# Comparing minibinder mutants against pyrrolidone-carboxylate peptidase

The target is pyrrolidone-carboxylate peptidase from Cyanobacteriota.

Target sequence: MLLTTFAPWRAHQPSNAADDLIAHLQQQQQLPPGTTVLRHIPVSFELAPIRVMAKLVELQSPVVVCCGMAEGRSHLHLERYGKEKDIALETSLPLAGLLTNTQLSGVSDDAGTYVCNHLYYQLLGAIAQHRWPTQALFVHIPPLTAATRPIFAHDLALILKRLTLLASRSA

Starting binder: NEAKIRLLRMLIKVTRKIIANPRTSGPIRHLARIFHDRSEKAVAELQDPGNPKSDAEMASLVAELAEAHKQAVKAWNEEKARQ

In silico complex, binder last:
């Protein structure tokens, strides 16, 4: 599994909430075995897809999970769609099953219109158009507080474990 | 800009070989096409005085494309060794 996080949005920010959560899971050894983490993806419409796709070529991973911060949300969200113009591309992953027994997570139908959504759209499009053996998911993570950090860590670790099990059955 | 253009043209030549080889797997061929096409556009952008991207933005793009081409070549060589 390839797991990605973005660099901080603003040059003066010390970190990104999604990157902080992934670093926490990695430090606690809560990432599934064989997970490759690609941190600090450039916040750029053109560079982000290139960086992620280059790593996918290297790893030939059956699953890629891209994580980004969503400042305006209260829940960790699994994004159903990547959207551009009049086109919505849907993930093939079983989102409801991934969310079973999560504490503060749900499905979102709108990843927004910025780099996160663009990256997701580009990945889903490449997979569909070329019948890639990789499945993609975008996860939006709210800002972390002392109260929510352990909740989102639990939920994300559970989701990632299920994704690894799904990828093993498809192999 | 001339050094960046020379690098991109070299990378384009290499990815054309990957794309043209009938034994290249579908996933590697498609990713090589994406990197090739974006690199051709980058050459055109570096030659365009109206290019809205800064020198720093173009340098970052060229560095990312160079890395992507290296990974495509590495994956291509590894699959050839298995064939």
């Amino acid at each position: 599994m390839l797991l990605t996080t973005f660099a901080p949005w603003r040059a003066h920010q010390p970190s990104n909430a999604a990157d902080d959560l992934i670093a926490h899971l990695q430090q606690q050894q809560q990432l599934p075995p064989g997970t490759t983490v690609l941190r600090h993806i450039p916040v750029s419409f053109e560079l982000a897809p290139i960086r992620v796709m280059a790593k996918l070529v290297e790893l030939q991973s059956p699953v890629v999970v891209c994580c980004g911060m969503a400042e305006g949300r209260s829940h960790l969200h699994l994004e159903r769609y990547g959207k551009e113009k009049d086109i919505a591309l849907e993930t093939s992953l079983p989102l409801a099953g991934l969310l079973t027994n999560t504490q503060l997570s749900g499905v979102s139908d709108d990843a927004g219109t910025y780099v996160c959504n663009h990256l997701y759209y580009q990945l889903l499009g490449a997979i569909a158009q070329h019948r890639w053996p990789t499945q993609a998911l975008f996860v939006h993570i709210p800002p972390l507080t002392a109260a929510t950090r352990p909740i989102f860590a639990h939920d994300l670790a559970l989701i990632l474990k299920r994704l690894t099990l799904l990828a093993s059955r498809s192999a | 800009n001339e050094a960046k253009i020379r690098l991109l043209r070299m990378l384009i030549k290499v990815t054309r070989k990957i794309i043209a080889n009938p034994r290249t797997s579908g996933p590697i061929r498609h990713l090589a096409r994406i990197f090739h096409d974006r690199s051709e556009k980058a050459v055109a952008e570096l030659q365009d005085p109206g290019n809205p991207k800064s020198d720093a933005e173009m340098a970052s793009l060229v560095a990312e494309l160079a890395e992507a081409h290296k990974q495509a070549v590495k994956a291509w060589n590894e699959e050839k060794a298995r064939q």

Every structure and outcome here is a computed prediction, not a laboratory measurement.

## L to W at 31, K to H at 53

In the starting parent, L31 rests against the target's M53, V57 and W132, and K53 forms a salt bridge with target E46. The predicted call on these replacements: worse.

The mutant cannot be placed reliably on the target. Tryptophan may be too bulky here, but losing the lysine's charge could also matter.

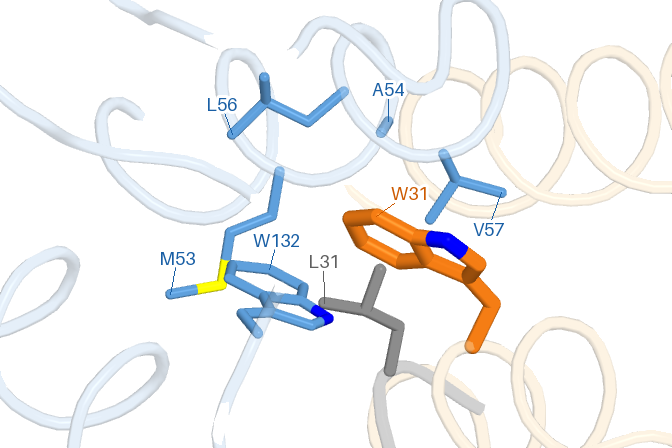
L to W at 31, overlaid on the parent's pose, with the old side chain gray, the new one orange and target residues including M53, V57 and W132 blue. Throughout, dashed lines are the polar contacts of just the one model drawn; some don't hold up in repeat predictions, and the text doesn't count them.

## L to V at 31

This mutant shortens the binder leucine that meets target M53, V57 and W132. Following the replacement, the binder is predicted to bind far more tightly, and it becomes the parent.

V31 keeps all three partners. Binder Q71 gains a hydrogen bond and K74 a salt bridge to target E58, while binder E45 no longer sits near the like-charged target E46. Although binder L61 and L65 lose packing, the smaller valine probably lets the helices settle more favorably.

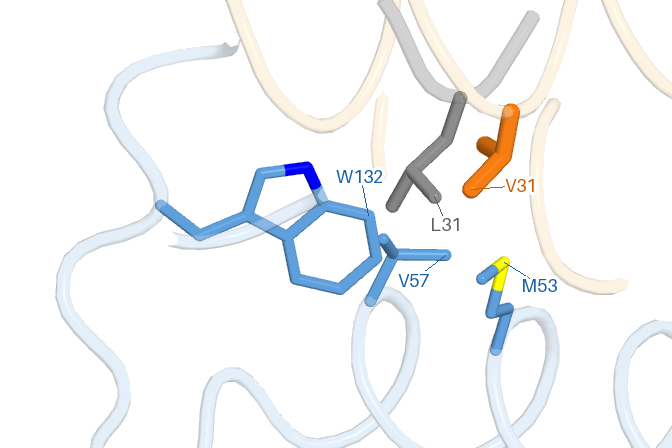
L to V at 31, beside target M53, V57 and W132.

## P to A at 27, I to R at 34

The binder is changed at P27, which leans on target W132, and I34, which grazes target M53. What follows for predicted binding is severe impairment.

No dependable pose emerges. Arginine may bring charge into a greasy patch, though its effect cannot be separated from losing the proline.

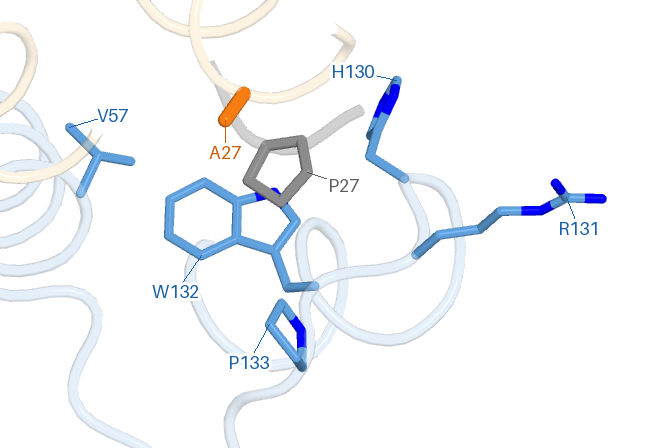
P to A at 27, overlaid on the parent's pose near target H130 and W132.

## E to Q at 64

Binder E64 touches target L47, I50 and R51, forming a salt bridge with the arginine. The computed call on glutamine: worse.

Q64 keeps only L47. Letting go of R51 likely costs more than binder A75 gains by newly meeting target V57.

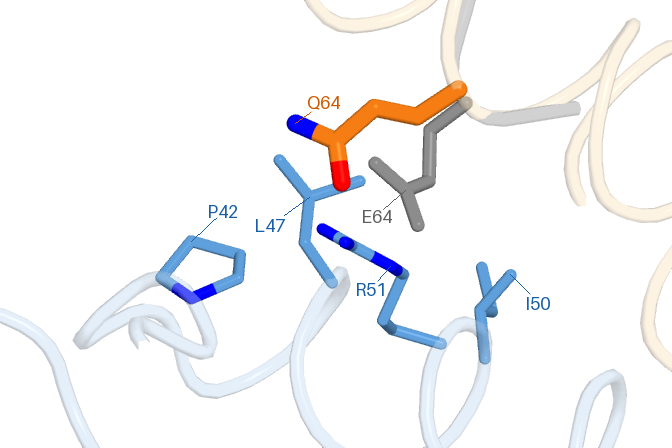
E to Q at 64, with target L47, I50 and R51.

## E to D at 64, Q to Y at 71, A to H at 75

The parent's E64 pairs with target R51, its Q71 contacts target A54 and E58, and its A75 skims target V57 and E58. Following these replacements, the binder is expected to bind far less tightly.

The mutant has no trustworthy pose. Aspartate's shorter reach or crowding by the two rings could be responsible.

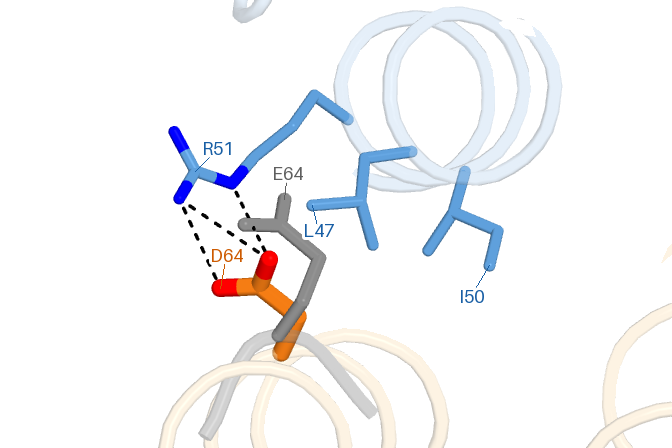
E to D at 64, with target L47, I50 and R51.

## Q to K at 71

The binder is changed at Q71, which lies against target A54 and hydrogen-bonds to E58. What follows for modelled binding is no net effect, so the parent stays.

K71 touches target A54, K55 and E58 without the hydrogen bond, and binder I34 settles against target M53. Added packing may offset the lost bond.

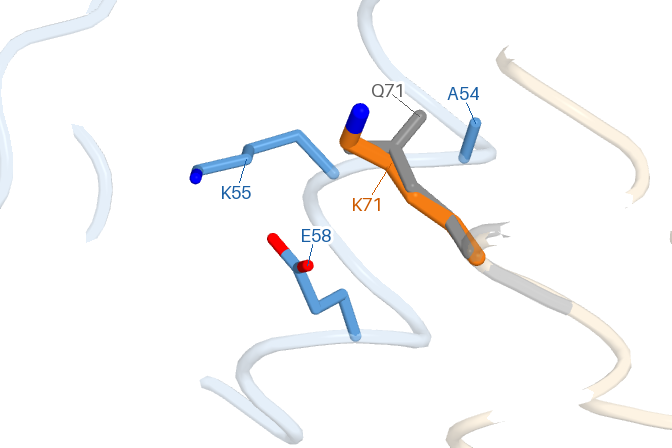
Q to K at 71, with target A54, K55 and E58.

## L to Q at 65, K to H at 74, R to I at 82

Binder L65 brushes target I50, K74 forms a salt bridge with target E58, and R82 hydrogen-bonds to target Q60. The predicted call on replacing all three: far worse.

No convincing complex forms in the prediction. Removing two polar links and a hydrophobic side chain together may be too much.

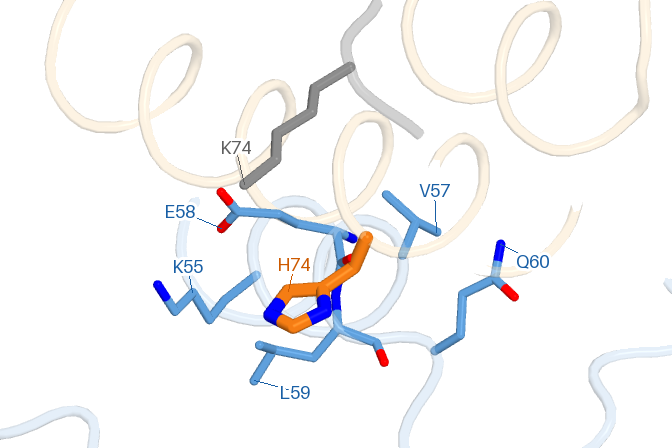
K to H at 74, overlaid on the parent's pose near target E58 and Q60.

## R to K at 38, A to M at 75

Binder R38 forms a salt bridge with target E46, while A75 lightly touches target V57 and E58. Following these replacements, the binder is predicted to hold much less tightly.

Its placement is uncertain. Lysine keeps the charge but may miss arginine's geometry, or methionine may not fit.

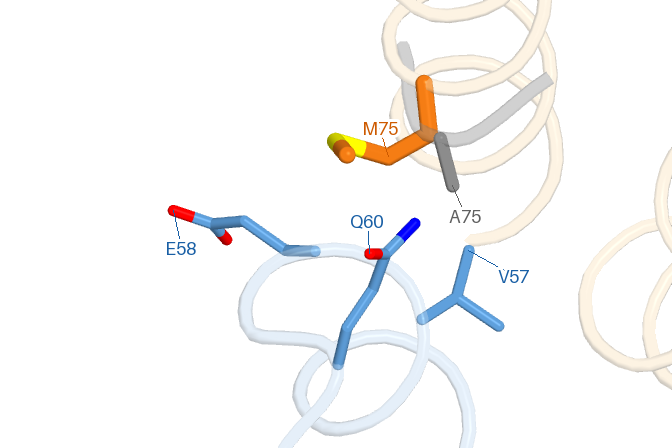
A to M at 75, with target V57, E58 and Q60.

## G to P at 26, E to N at 64

The binder is changed at G26, which grazes target H130, and E64, the partner of target L47, I50 and R51. What follows for predicted binding is enhancement, making this the parent.

N64 touches target L47 and hydrogen-bonds to R51, P26 only skims target H130 and R131, and binder A75 meets target V57. Unlike glutamine, asparagine holds on to R51, suggesting that a neutral partner can serve. Proline might also steady the start of its helix, so neither replacement takes sole credit.

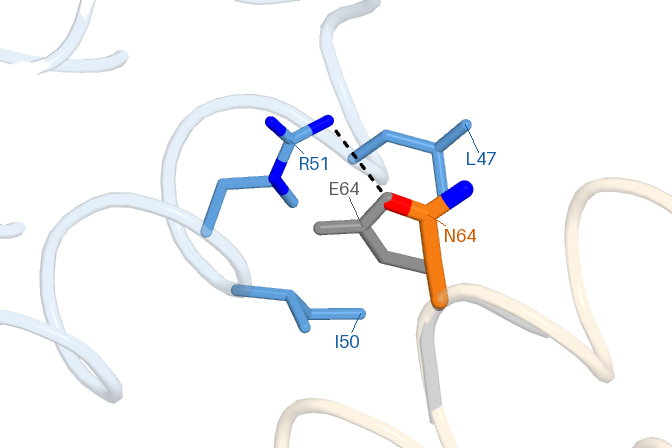
E to N at 64, with target L47, I50 and R51.

## P to G at 26, I to M at 34, F to I at 35

Binder P26 makes only glancing contact with target H130 and R131, as I34 does with target M53, while F35 lies against target I50 and A54. The computed call: better, and all three replacements carry forward.

M34 spreads over target P49, I50 and M53, whereas I35 and G26 hardly reach the target. Binder I28, V31 and R38 gain packing, although binder K53 loses its salt bridge and H30 and Q71 lose hydrogen bonds to target W132 and E58, respectively. A closer hydrophobic fit plausibly outweighs those losses.

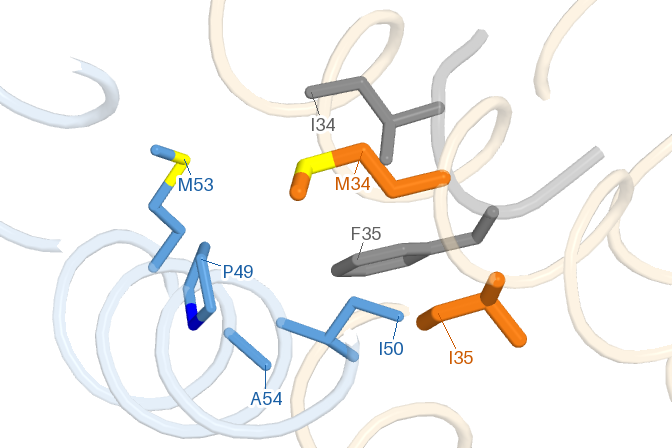
I to M at 34 and F to I at 35, with target P49, I50, M53 and A54.

## G to Y at 26, L to E at 65, Q to K at 71

Binder G26 grazes target H130, L65 rests on target L47, and Q71 now hydrogen-bonds to the backbone of target K55. Following these replacements, the binder is expected to bind far more weakly.

There is no reliable pose to inspect. Lysine at 71 is tolerated in an earlier parent, so suspicion falls on the bulky tyrosine or the charge beside target L47.

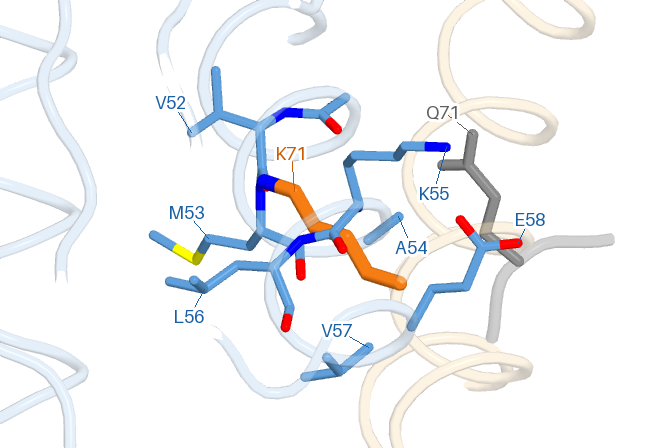
Q to K at 71, overlaid on the parent's pose near target A54, K55 and E58.

## G to N at 26, Q to N at 71

The binder is changed at G26, next to target H130, and Q71, which spans target A54, K55 and E58. What follows for computed binding is no net effect, and the parent stays.

N71 keeps those neighbors and shifts its hydrogen bond from the K55 backbone to E58, apparently an even trade. N26 remains peripheral, and new contacts from binder H30 and R82 bring no evident gain.

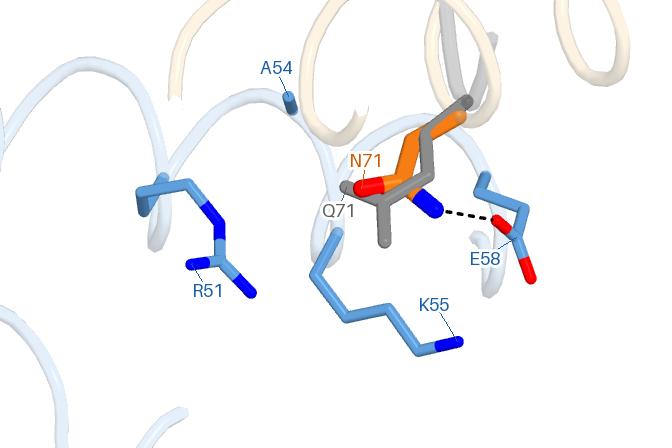
Q to N at 71, with target A54, K55 and E58.

## N to H at 64, Q to N at 71

Binder N64 touches target L47 and hydrogen-bonds to R51, while Q71 bonds to the target's K55 backbone. The predicted call: no difference, so neither replacement is kept.

H64 preserves its position's contacts and adds target P42, and N71 again bonds to target E58. Both sites seem to accept alternative polar side chains.

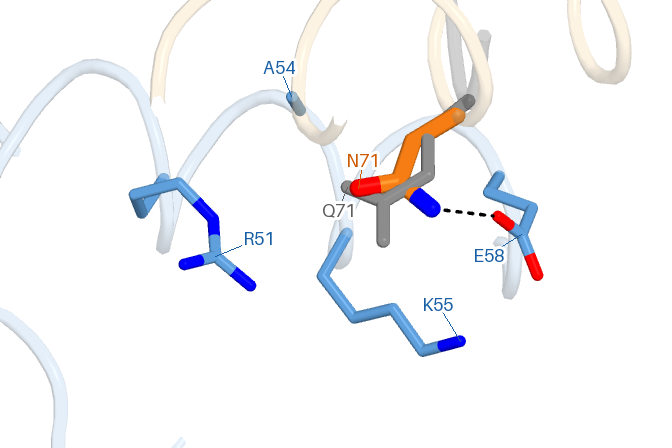
Q to N at 71, beside target R51, A54, K55 and E58.

## M to L at 34, A to F at 68

Binder M34 covers target P49, I50 and M53, and A68 just reaches target I50, R51 and A54. Following these replacements, the binder is predicted to bind less tightly.

L34 retains only I50. F68 meets target I50 and R51, but binder R38, N64 and L65 all lose packing. Leucine may lack methionine's reach, or the ring may wedge the surfaces apart.

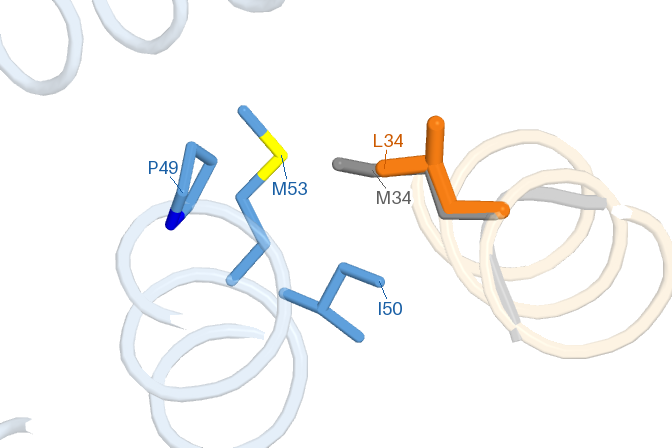
M to L at 34, with target P49, I50 and M53.

## L to I at 61, N to H at 64, Q to N at 71

The binder is changed at L61, which rests on target L47, and at N64 and Q71, which bond to target R51 and K55. What follows for predicted binding is no net effect, leaving the parent in place.

I61 still meets L47, while H64 and N71 bond to target R51 and E58. Either branched hydrophobic residue appears adequate at 61.

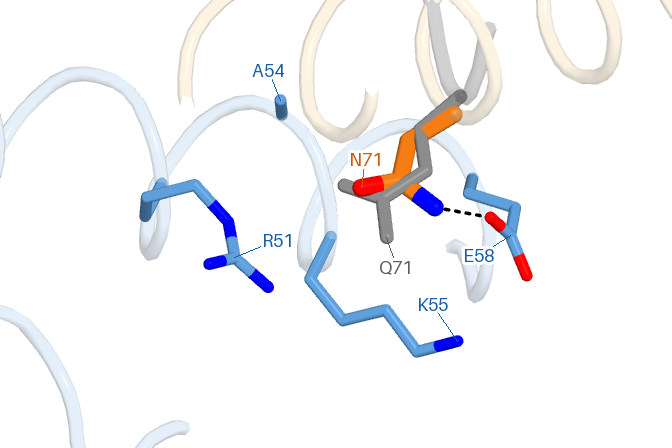
Q to N at 71, near target A54, K55 and E58.

## G to P at 26, K to D at 53

Binder G26 skims target H130, and the binder's loop residue K53 now has no lasting target contact. The modelled call: no difference, and the parent stays.

P26 also just skims H130, and D53 finds no steady partner, which probably explains why even a charge reversal matters little.

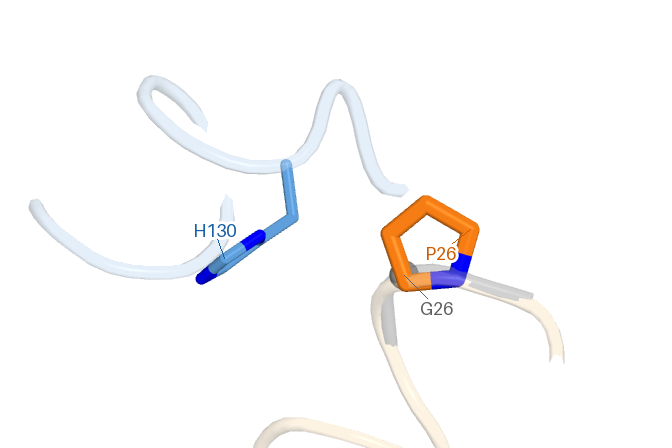
G to P at 26, beside target H130.

## What this target wants from a binder

The best design carries L to V at position 31, I to M at 34, F to I at 35 and E to N at 64. It has a confidently modelled interface and is predicted to bind far better than the start.

Final binder: NEAKIRLLRMLIKVTRKIIANPRTSGPIRHVARMIHDRSEKAVAELQDPGNPKSDAEMASLVANLAEAHKQAVKAWNEEKARQ

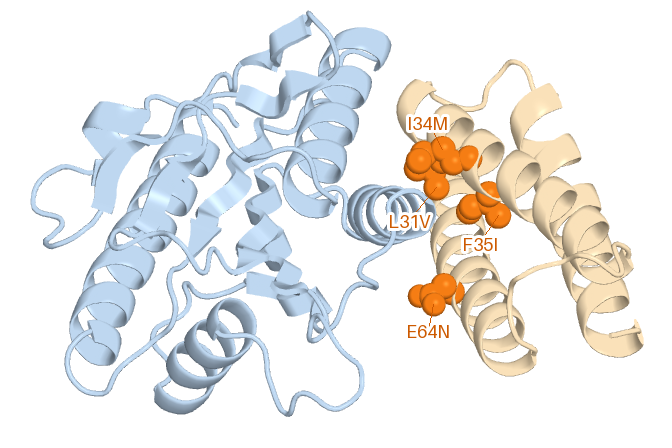
The final complex, with the target pale blue, the binder pale orange and side chains that differ from the start as orange spheres.

The predictions favor a snug hydrophobic center over target P49, I50, M53, A54, V57 and W132. A compact valine at binder position 31 has the clearest support. Flexible methionine at 34 with isoleucine at 35 is favored as part of a combination. Binder P27, I28, L61, L65 and A75 extend the nonpolar contact.

Around that center, the favored design has polar partners: binder R38 and K41 for target E46, K74 for target E58, and H30 for target H130. Binder position 64 fares well with asparagine or histidine bonded to target R51, while 71 accepts glutamine or asparagine.

The predictions disfavor glutamine at 64, which loses R51. They also caution against large side chains at 31, 68 or 75, charge at 34 or 65, and replacing R38 or K74, though those warnings all come from mutants with several replacements.